# Interface edits in a minibinder against a UPF0033 domain-containing protein

The target was a UPF0033 domain-containing protein from a Myxococcales bacterium.

Target sequence: MDLRGEICPLTFVQIKLWLEEAPIGSTLEVLLDHEPATRQIPRSLSLFGQRFDGIEEIETGLWRLELTKVTPDPTELVP

Starting binder sequence: SRSEARIERGADIMREAVAEAEAQRLPELARLFERVVEVFREKVRERARRRPRLARNAVRLGRDILVAMRVVLEDALAEQRRRAQ

Predicted complex (target, then binder):
């Protein structure tokens, strides 16, 4: 998922929509070029109960973030 | 429609963060949050055409995105405090 040029929380809107459709255990790789997102996205994932797998600066000002869907959303738990 | 009503209710929940940013005298953040609300409405409406269950979830989706908006707000407030010292 390429989110270069996006800032939080707009980045998280896209991630959240992916989470709604992803099976449990699915991983997502996200490209970011907005430095505050490198802290804000992991914080938001933690609050939502999803797994932050890591982040790597692959070039100056470009980060690759990995996450895994580990918690069903309440729709998946509530009939 | 019921789908539109749920989408608008989710958007109204997210507007709590707009009001919070305004109350904190962060007008640029409030404008960003308004844009987030509009992007939410557009994307959920678009995807709900093919995935109607997404519209049923719109209120919860709005609450979840509000959590992310508050993370951004808290970060902005922390920065504001550091600059004031």
């Amino acid at each position: 998922m390429d989110l270069r040029g996006e800032i939080c929380p707009l980045t998280f809107v896209q991630i959240k929509l992916w989470l709604e459709e992803a099976p449990i255990g699915s991983t997502l790789e996200v490209l970011l070029d907005h430095e505050p997102a490198t802290r804000q996205i992991p914080r938001s994932l933690s609050l939502f109960g999803q797994r932050f797998d890591g982040i790597e600066e692959i070039e100056t000002g470009l980060w690759r973030l990995e996450l895994t869907k580990v918690t069903p959303d309440p729709t998946e738990l509530v009939p | 429609s019921r789908s539109e009503a749920r989408i608008e209710r989710g958007a109204d929940i997210m507007r709590e963060a707009v009001a919070e940013a305004e109350a904190q005298r962060l007008p640029e953040l409030a404008r960003l949050f308004e844009r987030v609300v509009e992007v939410f409405r557009e994307k959920v409406r678009e995807r709900a055409r093919r995935r109607p269950r997404l519209a049923r979830n719109a209120v919860r989706l709005g609450r979840d995105i509000l959590v992310a908006m508050r993370v951004v707000l808290e970060d902005a407030l922390a920065e504001q405090r550091r600059r004031a010292q």

All structures and binding effects described here were computed, not measured.

## Trial 1: K43R+V72L

Binder Lys43, in helix 2, touched target Gln14 and Leu17, while Val72, in helix 3, touched target Cys8 and Pro9. Owing to K43R+V72L, the modelled complex weakened. The arginine lost Gln14, and although the leucine kept both partners, three contacts disappeared elsewhere. The larger side chains may have disturbed the fit.

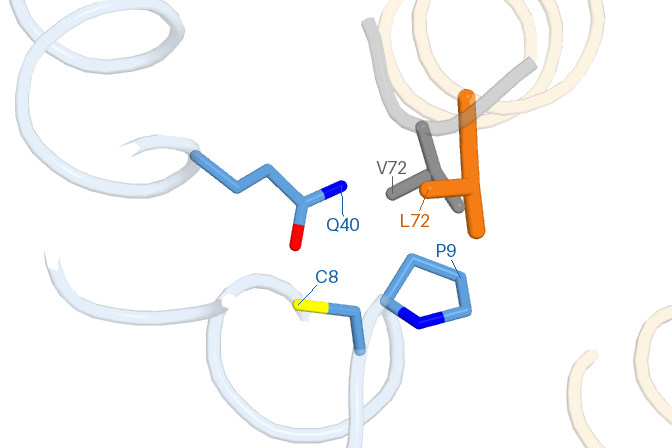
V72L near target Cys8, Pro9 and Gln40, with the old side chain gray, the new one orange and target residues blue. These views use one predicted model apiece and draw its polar contacts as dashes; the text goes by what most predictions agree on, which may be fewer bonds.

## Trial 2: L32K+V44I

In binder helix 2, Leu32 lay against target Ile7, Pro9 and Leu10, and Val44 grazed target Leu17. Against the parent sequence, L32K+V44I was predicted to give a poorer binder. Ile44 remained peripheral, but Lys32 retained only Ile7, suggesting that a charged side chain covered this nonpolar patch poorly.

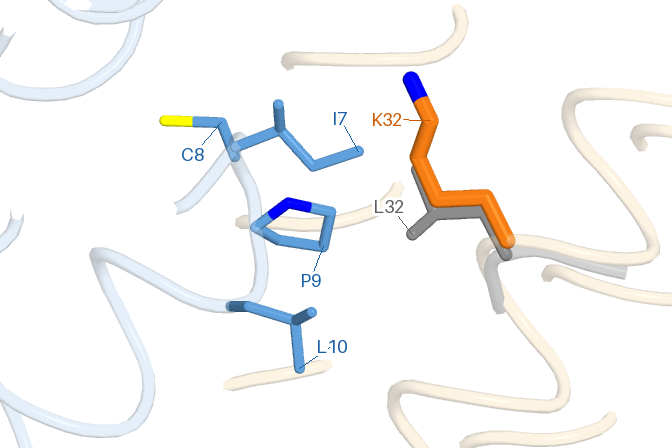
L32K beside target Ile7, Cys8, Pro9 and Leu10.

## Trial 3: L32E+I65Y

Binder Leu32 covered target Ile7, Pro9 and Leu10, and Ile65, in helix 3, met target Val13. L32E+I65Y gave a far worse binder in the prediction. Glu32 kept only Ile7. Tyr65 reached target Lys16 and hydrogen-bonded to the Val13 backbone, but neighbouring contacts were lost. Reduced nonpolar packing and crowding by the ring may both have contributed.

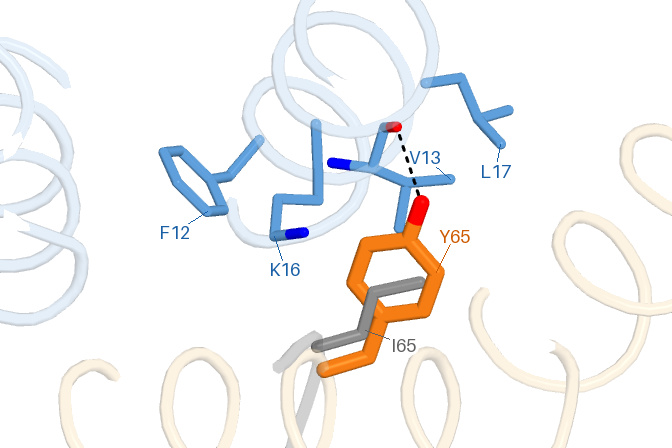
I65Y among target Phe12, Val13, Lys16 and Leu17.

## Trial 4: L61I+V71I

In binder helix 3, Leu61 contacted target Lys16 and Glu20, and Val71 contacted target Gln40 and Arg43. When L61I+V71I was introduced, the predicted complex was tighter. Ile61 kept the same partners, Ile71 additionally reached target Ser44 and Leu47, and binder Asp75 gained a salt bridge to target Arg43. A closer helix fit possibly helped, although neither edit was isolated. Both were carried forward.

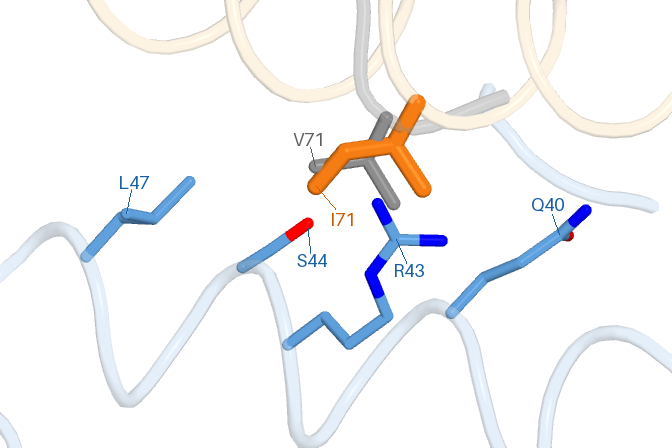
V71I with target Gln40, Arg43, Ser44 and Leu47.

## Trial 5: V36T

Binder Val36, in helix 2, rested on target Pro9 and Leu10. With V36T, the binder was predicted to bind better. Threonine, similar in shape but bearing a hydroxyl, kept only Pro9, so its own contacts did not explain the gain. A small repositioning may have, since binder Val44, Ala68 and Val72 gained target Leu17, Phe48 and Phe12, respectively. V36T joined the parent sequence.

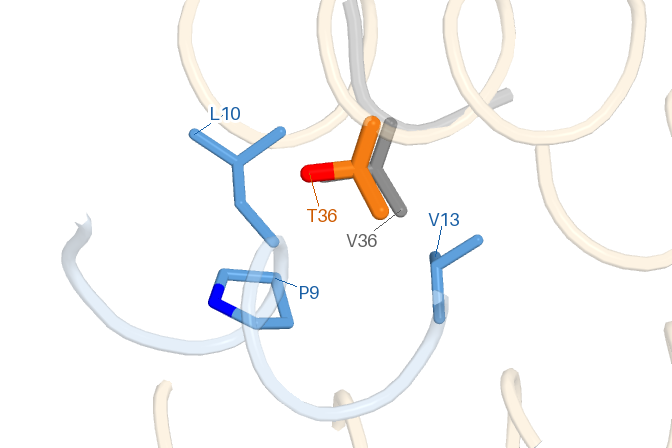
V36T near target Pro9, Leu10 and Val13.

## Trial 6: R35S+D64Q

Binder Arg35, in helix 2, touched target Leu10. Asp64, in helix 3, formed a salt bridge with target Lys16 and contacted Phe48, close to the like-charged Glu20. Owing to R35S+D64Q, the computed complex weakened. Ser35 scarcely reached Leu10, and Gln64 replaced the salt bridge with a hydrogen bond. These losses may have outweighed any relief of repulsion.

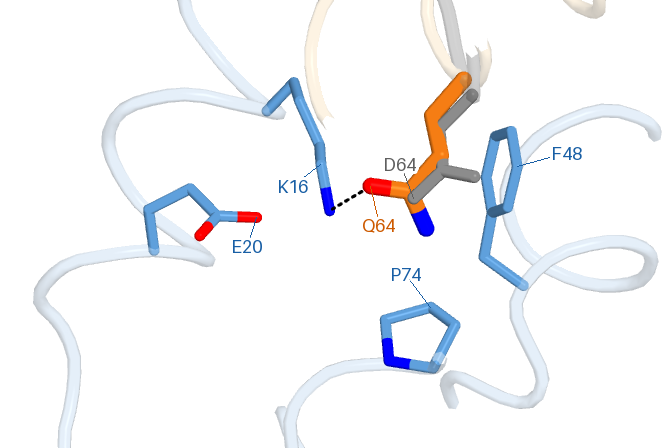
D64Q with target Lys16, Glu20, Phe48 and Pro74.

## Trial 7: I71T

Binder Ile71 spanned target Gln40, Arg43, Ser44 and Leu47. Against the parent sequence, I71T left predicted binding about unchanged. Thr71 retained only Arg43, and nearby contacts loosened, while binder Arg53 gained a hydrogen bond to the backbone of target Glu20. Isoleucine's wider reach was apparently dispensable. The parent sequence was kept.

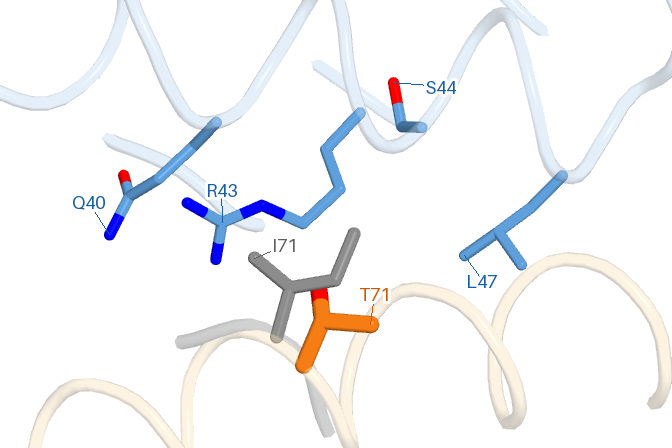
I71T beside target Gln40, Arg43, Ser44 and Leu47.

## Trial 8: R56A+D75Q

In binder helix 3, Arg56 brushed target Glu76, while Asp75 hydrogen-bonded to target Gln40 and formed a salt bridge with Arg43. R56A+D75Q yielded a worse binder in the model. Ala56 made no lasting contact, and Gln75 lost both polar interactions. That loss was a plausible cause, even though binder Glu74 now paired with target Arg43.

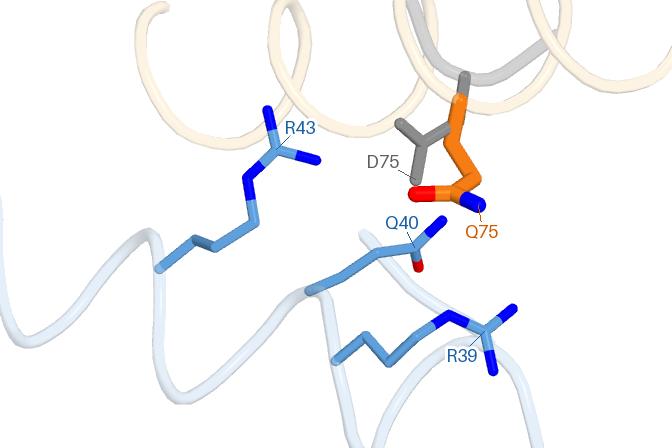
D75Q near target Arg39, Gln40 and Arg43.

## Trial 9: I71Y

Binder Ile71 sat against target Gln40, Arg43, Ser44 and Leu47. When I71Y was introduced, the modelled complex was weaker. Tyr71 lost Gln40, and the three contacts gained with V36T disappeared. Because the smaller threonine had been tolerated, the ring was probably too bulky.

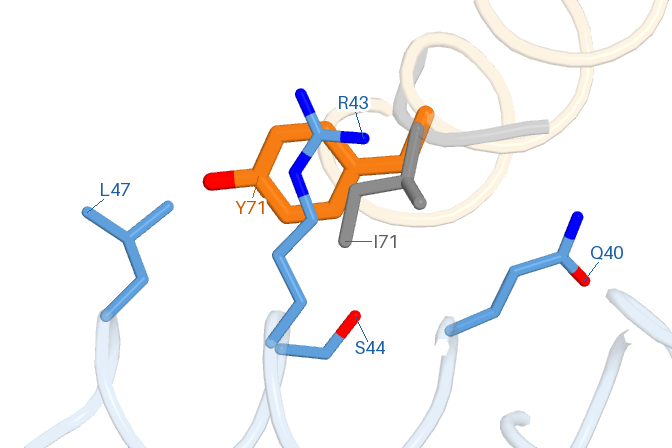
I71Y against target Gln40, Arg43, Ser44 and Leu47.

## Trial 10: V59A+V67G

In binder helix 3, Val59 had no persistent target contact, and Val67 touched target Leu47. As for V59A+V67G, the binder was expected to bind about as well as before. Ala59 stayed clear of the target and Gly67 only skimmed Leu47, suggesting that neither valine contributed much. Neither edit was retained.

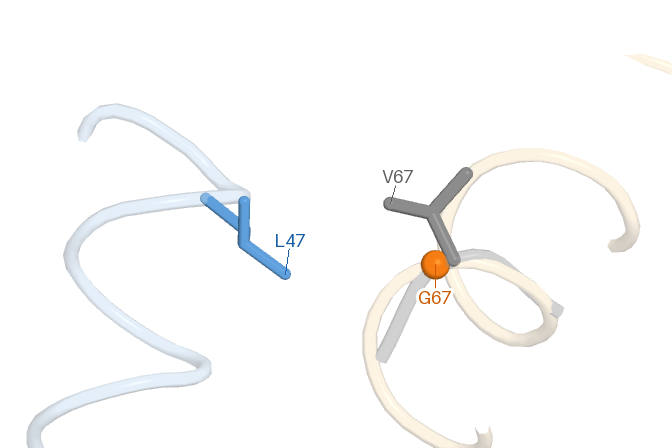
V67G next to target Leu47.

## Trial 11: F33I+I61V

Binder Phe33, in helix 2, contacted target Pro9, and Ile61 contacted target Lys16 and Glu20. With F33I+I61V, the predicted complex held about as before. Ile33 largely withdrew from Pro9, while Val61 kept both partners. Smaller nonpolar residues seemed adequate here, but the parent sequence remained in place.

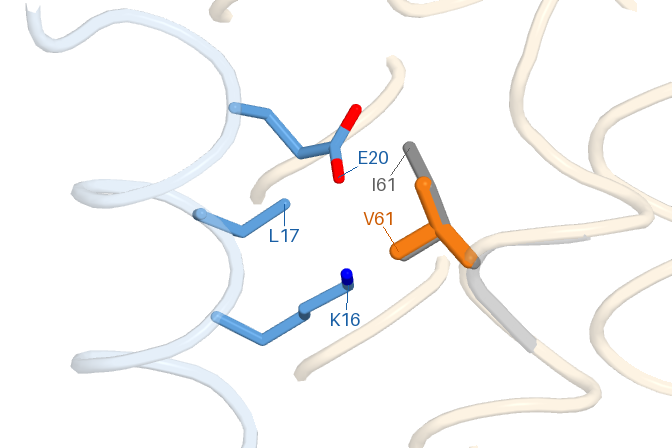
I61V with target Lys16, Leu17 and Glu20.

## Trial 12: L32I+V72A

Binder Leu32 met target Ile7, Pro9 and Leu10, and Val72 met target Cys8, Pro9 and Phe12. Against the parent sequence, L32I+V72A was predicted to make a poorer binder. Ala72 lost all three partners and only grazed target Gln40. Ile32, like lysine and glutamate earlier, kept Ile7 alone, so leucine's shape, and not just its nonpolar character, probably mattered for these contacts.

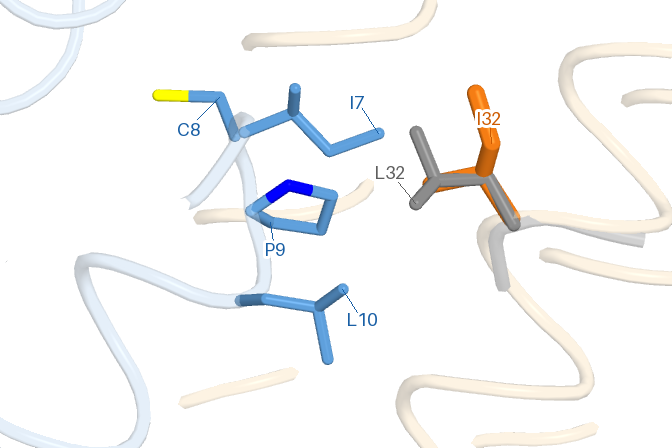
L32I near target Ile7, Cys8, Pro9 and Leu10.

## Trial 13: A68I

Binder Ala68, in helix 3, nestled against target Phe12 and Phe48. A68I produced a worse binder by prediction. Ile68 kept both rings and added target Ser44, but binder Ile65 lost target Lys16 and binder Val67 traded target Leu47 for Phe48. The branched side chain probably displaced the helix where a methyl group had sufficed.

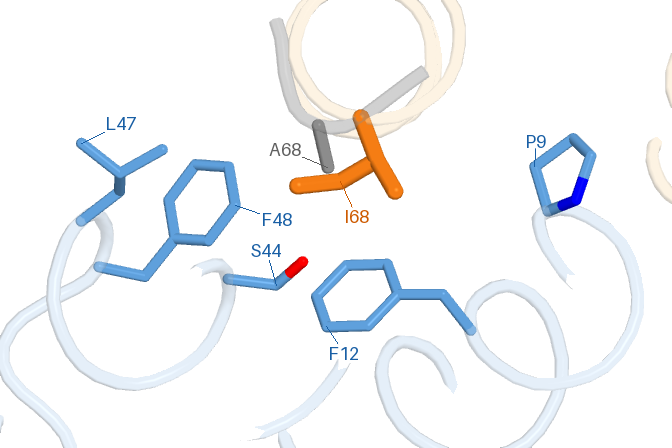
A68I among target Phe12, Ser44, Leu47 and Phe48.

## Trial 14: V39I+V72K

Binder Val39, in helix 2, touched target Leu10, and Val72 touched target Cys8, Pro9 and Phe12. When V39I+V72K was introduced, the computed complex was far weaker. Ile39 preserved its contact, whereas Lys72 kept only Cys8. A long, charged side chain in this nonpolar site was the likelier cause, though it was not tested alone.

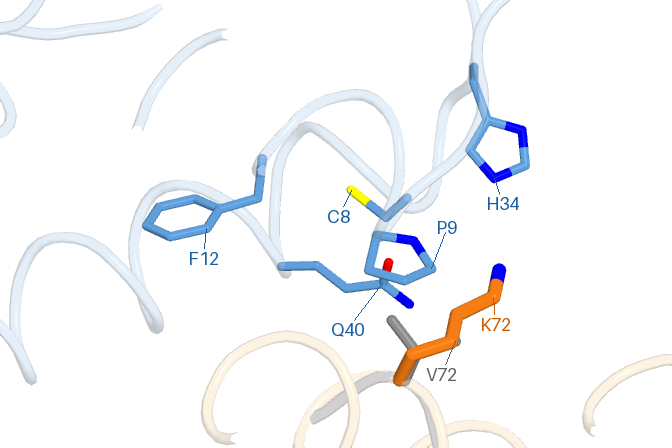
V72K near target Cys8, Pro9, Phe12, His34 and Gln40.

## Trial 15: D64S+D75H

Binder Asp64 and Asp75 formed salt bridges with target Lys16 and Arg43, respectively. As for D64S+D75H, the binder was predicted to bind worse. Ser64 still touched Lys16 and Phe48 of the target, and His75 kept a hydrogen bond to target Gln40, but both salt bridges were gone. As in trials 6 and 8, polar substitutes apparently did not make up for the missing charge.

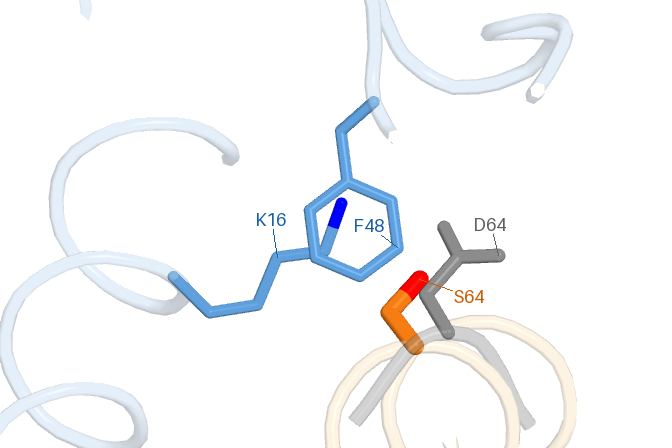
D64S beside target Lys16 and Phe48.

## Trial 16: A5E

Binder Ala5, in helix 1, made no sustained contact with the target. With A5E, the modelled complex stayed essentially as before. Glu5 was likewise away from the interface, which presumably explained the neutral result. The edit was not kept.

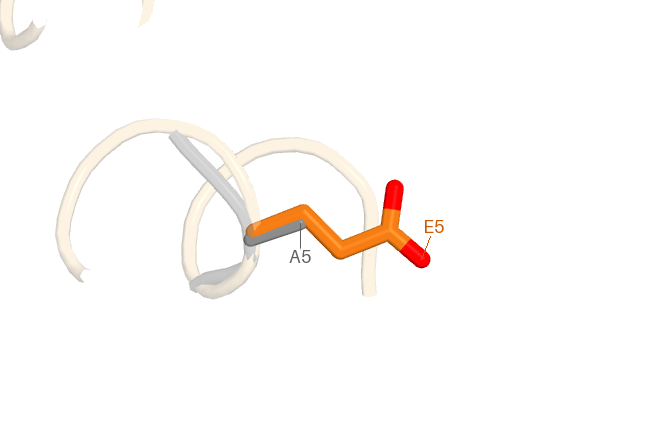
A5E, with no target residue close enough to be drawn.

## Trial 17: M69G

Binder Met69, in helix 3, contacted target Pro9. Against the parent sequence, M69G left predicted binding about the same. Gly69 only brushed target Pro9 and Phe12, suggesting that the methionine had added little. The parent sequence was retained.

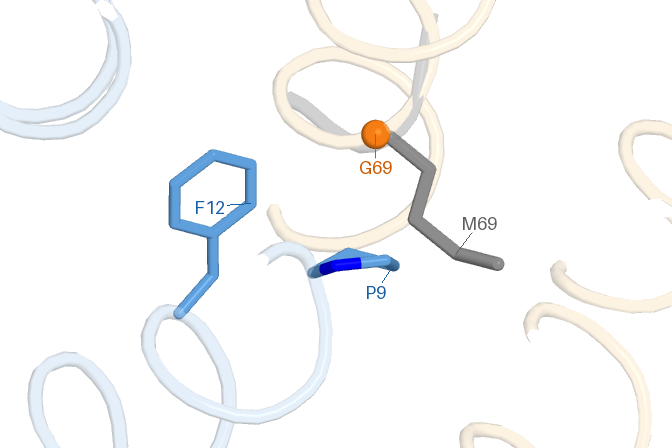
M69G near target Pro9 and Phe12.

## Final design and target preferences

The best design carried V36T+L61I+V71I. Its interface was modelled with confidence, and it was predicted to bind far better than the starting binder.

Final binder sequence: SRSEARIERGADIMREAVAEAEAQRLPELARLFERTVEVFREKVRERARRRPRLARNAVRIGRDILVAMRIVLEDALAEQRRRAQ

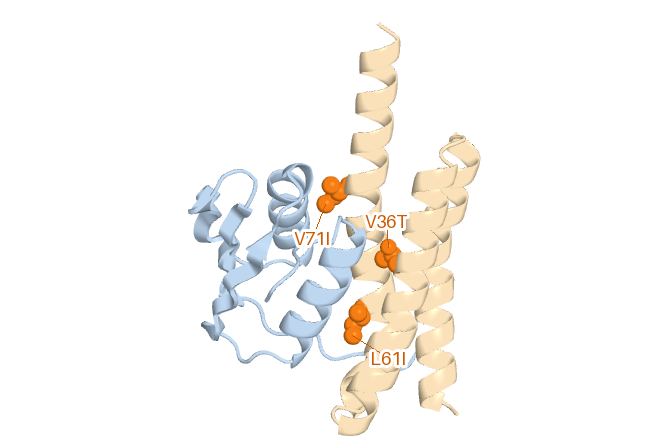
The final complex, with the target pale blue, the binder pale orange and side chains that differ from the start as orange spheres.

The predictions favored close nonpolar packing from binder helices 2 and 3, with Leu32 over target Ile7, Pro9 and Leu10, Val72 against target Cys8, Pro9 and Phe12, and a small Ala68 against target Phe12 and Phe48. They also favored acidic residues at binder positions 64 and 75, facing target Lys16 and Arg43. The evidence for positions 32, 64, 72 and 75 came only from paired edits.

Threonine was preferred to valine at binder position 36, and compact branched side chains suited positions 61 and 71. Binder positions 5, 33, 59, 67 and 69 tolerated the substitutions tried. The predictions argued against charge at binder positions 32 and 72, extra bulk at 68, tyrosine at 71 and possibly at 65, and removal of either interfacial aspartate.